Shaping a minibinder against an archaeal uracil-DNA glycosylase

A surface that mixes acidic and basic side chains with exposed backbone and nonpolar patches poses a matching problem: a binder must cover the greasy parts while giving polar groups something to replace the water they lose. The site considered here, on the type-4 uracil-DNA glycosylase of Sulfurisphaera tokodaii, is such a surface.

The target sequence: MDSLEKIKEEVISCKKCKLWQFRTNAVPGEGYPKAEIMFVGEAPGENEDKEGRPFVGAAGKLLTQMIKEILGLERDQVFITNVVKCRPPNNRDPEEDEITACSPYLDRQIDIIMPKIIVTLGRHSTKYIFSKMGENFSSITKVRGKSYVWKYKEKEIIVFPTYHPAAALYNPNLRKILEEDFKKIRELAITPKRYTIDYFLGGKNRSWDKREKSDSNSGK

The starting design, a helical minibinder of 73 residues: QDFLFELLVYEEMEKMPAEEAYADILRGKRMFLKDIETGELEISEEEREKIMKRFERYLEKAKKRIEEERKKQ

A model of the two together, with the target as the first chain:
């Protein structure tokens, strides 16, 4: 029915907000359709706009390095996108009407991928996802580095906010914090999937999977 | 330390065209200044000055590379 390929085709030709007039290429996102980890940034920069791919500039290389070196994954094992998929001119922040027009593509991508973990990179994607889950957003500094449970369509998605790599690229304190956050993401990724109480009450109640996880600790 | 960190940044900048590096540095500076403006980042005045001077050095290096790359085009 719906598909990542259909979304990509729609994004490439999209004219729903004014950004299509300034872009070279729309940036739908890329990665594994069944990814357990989905990264959501703010918007394409100049390098992303030229290539039509997310996170390919210097900040994107830092993201890719942390995915590989800290999470032990390649880019094609995760899914990477932005809340806004066309480049705002002059490197400005995306505007609220641009987010409103474009964010339904992100909603559809989440529906198809149903990731275990959504990592929100920076305040714009964090604010958007928090609004969808009814979570109060104060600031990226205050909310980052913690996991939040999003009860979504009878499943749970872990939402993990952190800094945008562009903000950390040139700031050693923020870069250290970003790397520490990725270590927490790694721990969340290797933890067995948790089922909600509604899942157990709908079919069964119990955390049998939790017991099996404890017994398999020899895998460390 | 700060010196080793800057060497790593320069190394990464050299792996891409100078105009792309310049754009990424400017985007990083925008985000840093926004985080200070909104109060999301609390740092000392000394650390703020160090980071701003670091951005200035990166931008100057990228500008020089842009001029050099344009002459080769």

All structures and outcomes here are computed predictions, and none is an experimental measurement. Each trial mutates the baseline, meaning the best design so far, and mutated positions always belong to the binder.

Trial 1 changes R to Q at position 30, in helix 2, and E to I at position 40, in the following loop. The prediction comes out level, so the starting design remains the baseline. Neither version can be placed reliably on the target, which leaves no contacts to interpret.

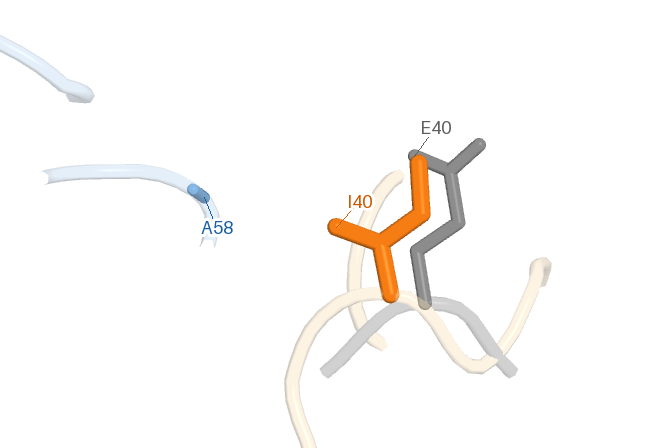
E to I at position 40 near target A58, with the old binder overlaid on the new pose, the old side chain gray, the new one orange and the target residue blue. Only one of the repeated predictions is pictured each time, with dashes for its possible hydrogen bonds; the text follows the consensus of the predictions, so the two can differ.

Trial 2 changes K to R at position 34, D to M at position 35 and E to D at position 40. It comes out far ahead in the prediction and becomes the baseline. A credible binding mode now appears. In helix 2, R34 forms salt bridges with target E42 and D93 and hydrogen-bonds to H124, while M35 rests on target Y163 and A167. The loop's D40 pairs with target R123, accepts a hydrogen bond from the backbone of I140 and bonds to T141 through its own backbone. Matching charges and nonpolar surfaces plausibly anchor the binder, though no single mutation can take the credit.

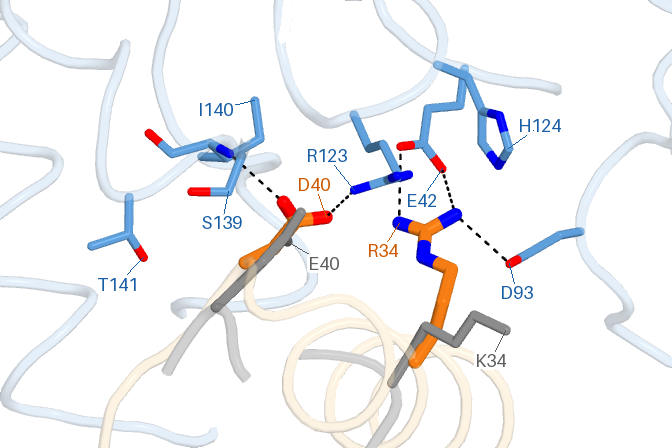
E to D at position 40 and K to R at position 34, with target E42, D93, R123, H124 and I140.

Trial 3, M to F at position 31 in helix 2, makes no clear difference to the prediction and is not kept. Both side chains lie against target H164, A166 and A167. The ring also reaches target E42, but binder M35 loses touch with A167. This patch seems to accept either large nonpolar residue.

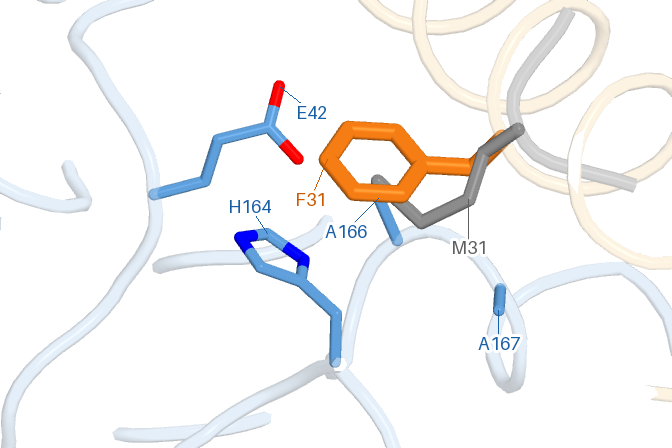
M to F at position 31 beside target E42, H164, A166 and A167.

Trial 4 changes F to H at position 5, E to I at position 12, E to K at position 20 and R to Y at position 27. The prediction puts it ahead, and all four mutations join the baseline. In helix 1, H5 packs less widely than phenylalanine but hydrogen-bonds to the backbone of target L169. I12 settles against target A58 and K61, where glutamate only grazed K61. In helix 2, K20 stays on target N47, adding a backbone hydrogen bond there and a salt bridge with E51. Y27 preserves arginine's bond to the backbone of target A43 and also covers G45, N91 and A166. Better packing and charge matching may both contribute.

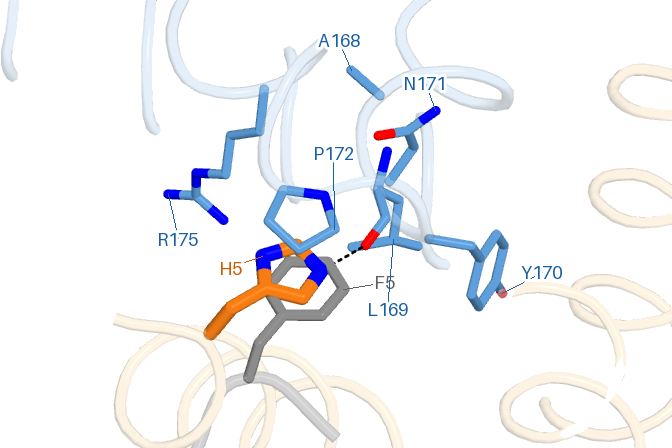
F to H at position 5, with target L169, Y170, P172 and R175.

Trial 5 changes L to E at position 8 and A to K at position 23. This pair falls behind in the prediction and is dropped. E8 replaces packing against target R175 with a salt bridge, and K23 gains one with target E46 but sits near the positive K50. That repulsion and the loss of leucine's nonpolar contact may outweigh the new ion pairs, which are often worth little in water.

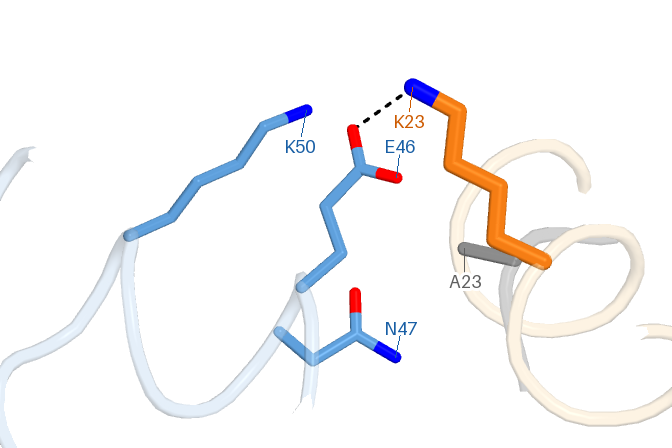
A to K at position 23 near target E46, N47 and K50.

Trial 6 changes H to L at position 5, D to S at position 24, Y to E at position 27 and M to E at position 35. It comes out far behind in the prediction, and the baseline stands. L5 cannot make histidine's bond to target L169, while S24 gains one to target N47. E27 finds new hydrogen bonds but brings its charge close to target E48, and E35 gives up target Y163. The added acids look like poor matches, but the four effects cannot be separated here.

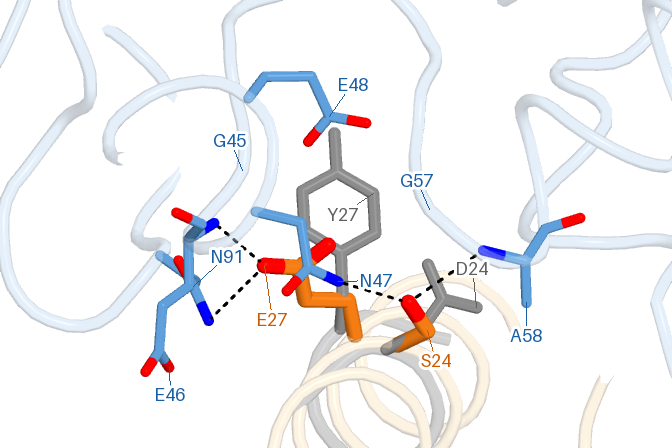
Y to E at position 27 and D to S at position 24, with target E46, N47, E48, A58 and N91.

Trial 7 changes V to L at position 9, D to Y at position 24, D to F at position 40 and E to Q at position 47. The prediction places it far behind, so nothing carries forward. The binder no longer docks convincingly. Phenylalanine cannot reproduce D40's salt bridge with target R123, and tyrosine may be too bulky beside target G57 and A58. Disturbing V9's contact with target Y170, or E47's bond to target N173, could also matter.

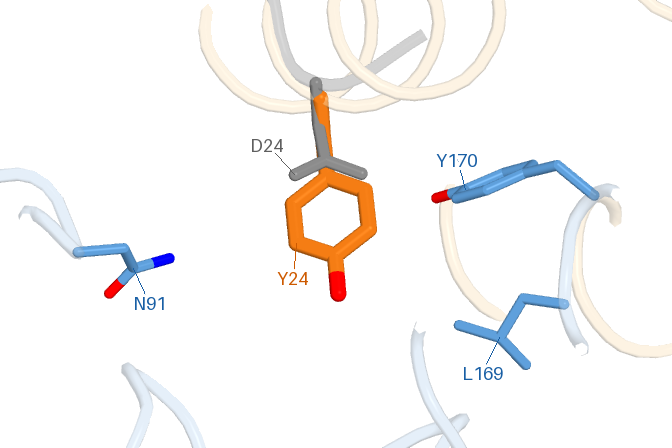
D to Y at position 24, with the old binder overlaid on the new pose and target N91, L169 and Y170 drawn.

Trial 8 changes M to Q at position 13 and R to M at position 54. It ends up behind in the prediction and is set aside. M13 lay against target A58 and Y170, whereas Q13 only brushes Y170. In helix 3, position 54 moves from target P172 to Y170. Looser packing may be the cost, although either mutation could be responsible.

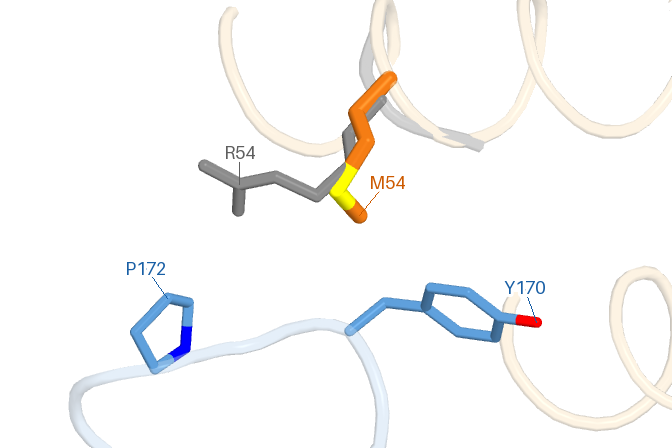
R to M at position 54, with target Y170 and P172.

Trial 9 changes K to N at position 20, I to N at position 25 and G to T at position 39. The predicted result is roughly a tie, leaving the baseline in place. N20 retains target N47 but loses the salt bridge with E51, while N25 adds a hydrogen bond to target Y170. Position 39 hardly meets target S139 in either form. Gains and losses may cancel, or each may be small.

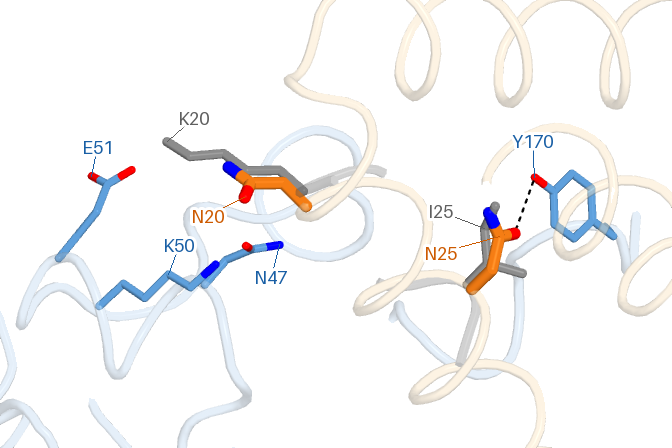
K to N at position 20 and I to N at position 25, with target N47, K50, E51 and Y170.

Trial 10 changes only D to S at position 24, and comes out ahead in the prediction to become the baseline. Serine keeps the hydrogen bond to the backbone of target A58, gives up contact with G57 and adds a bond to N47. Its small hydroxyl, able to both donate and accept, probably suits this spot better than a carboxylate. The same mutation was part of trial 6, so a losing combination can conceal a useful change.

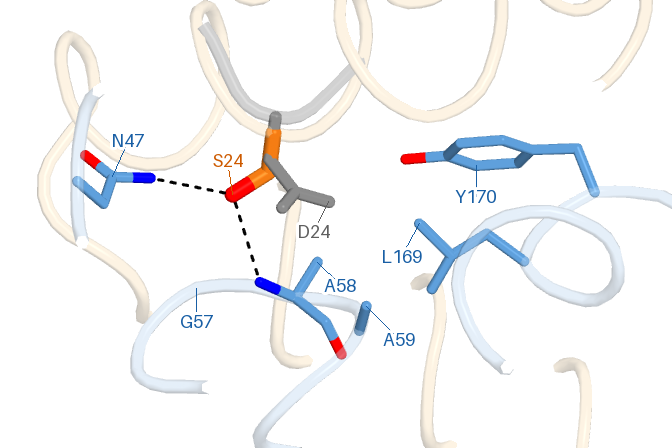
D to S at position 24 beside target N47, G57 and A58.

Trial 11 changes D to Y at position 2, Y to W at position 27 and R to K at position 34. It lands far behind in the prediction and is discarded. Y2 trades a salt bridge with target R175 for contacts with P172, N173 and K176. W27 still packs but lacks the bond to target A43. K34 keeps target D93 while losing E42 and H124, suggesting that arginine's broad guanidinium group offers more than charge alone.

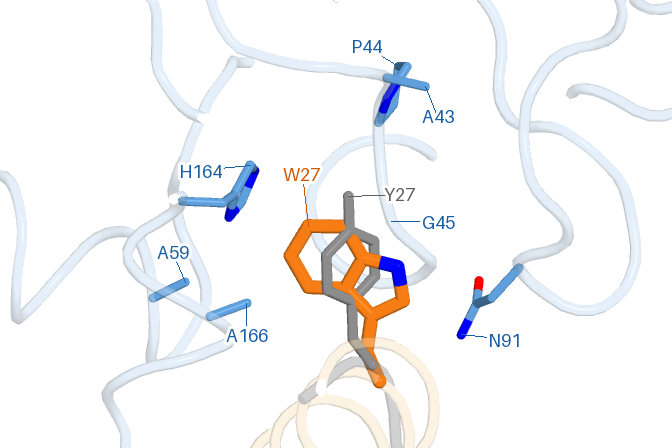
Y to W at position 27, with target A43, G45, N91, H164 and A166.

Trial 12 changes Y to R at position 27, R to E at position 30, M to K at position 31 and D to S at position 40. The prediction leaves it far behind the baseline, which is retained. No dependable placement survives. Likely causes include putting a charge where M31 met target A166 and A167, and removing D40's ion pair with target R123. Positions 27 and 30 also previously touched target N91.

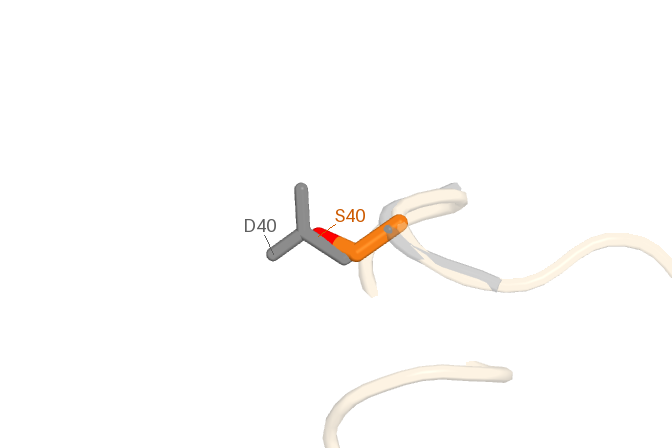
D to S at position 40, with the old binder overlaid on the new pose and no target residue near enough to draw.

Trial 13 changes M to R at position 16, in the loop after helix 1. Far behind in the prediction, it is rejected. Methionine lay against target A58 and K61, whereas arginine brings a positive charge next to that lysine. The binder shifts, with H5 leaving target R175 and L8 leaving target L62. Repulsion is the likely trigger.

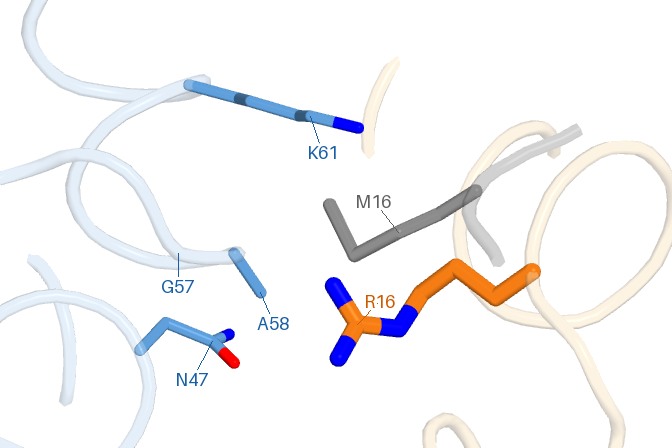
M to R at position 16 near target N47, G57, A58 and K61.

Trial 14 changes M to H at position 13 and E to K at position 14. The pair comes out ahead in the prediction and is kept. M13 only skims target Y170 in this baseline, but H13 both packs against it and hydrogen-bonds to it. K14 makes no lasting target contact, so histidine is the more obvious explanation, though an indirect contribution from lysine remains possible.

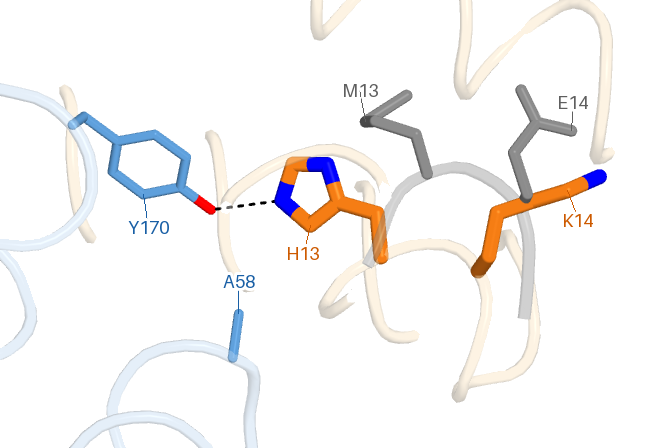
M to H at position 13 and E to K at position 14, with target A58 and Y170.

The best design combines the mutations of trials 2, 4, 10 and 14. It comes out far ahead of the start in the prediction, with a confidently modelled interface.

Its sequence: QDFLHELLVYEIHKKMPAEKAYASILYGKRMFLRMIETGDLEISEEEREKIMKRFERYLEKAKKRIEEERKKQ

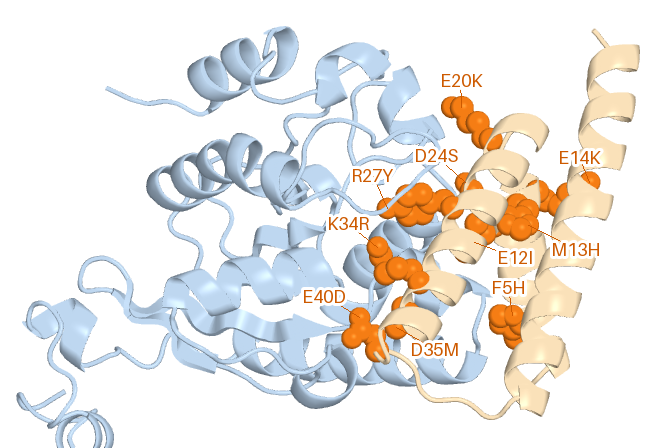
The final complex, with the target pale blue, the binder pale orange and side chains that differ from the start shown as orange spheres.

The predictions favor a binder whose second helix and following loop match the target's mixed chemistry. That means arginine at 34 for target E42 and D93, aspartate at 40 for target R123, tyrosine at 27 for the backbone of target A43, and a small hydroxyl at 24 for target N47 and A58. Nonpolar side chains at 31 and 35 cover the target around H164 and Y163. Binder I12 and M16 supply uncharged packing beside target K61, while histidines at 5 and 13 help surround target Y170. Most of these preferences come from grouped mutations, with the cleanest evidence at positions 16, 24 and 31. The predictions argue against placing like charges together, especially beside target K61, against swapping nonpolar packing for charged groups, and against similar-looking substitutions that sacrifice hydrogen bonds.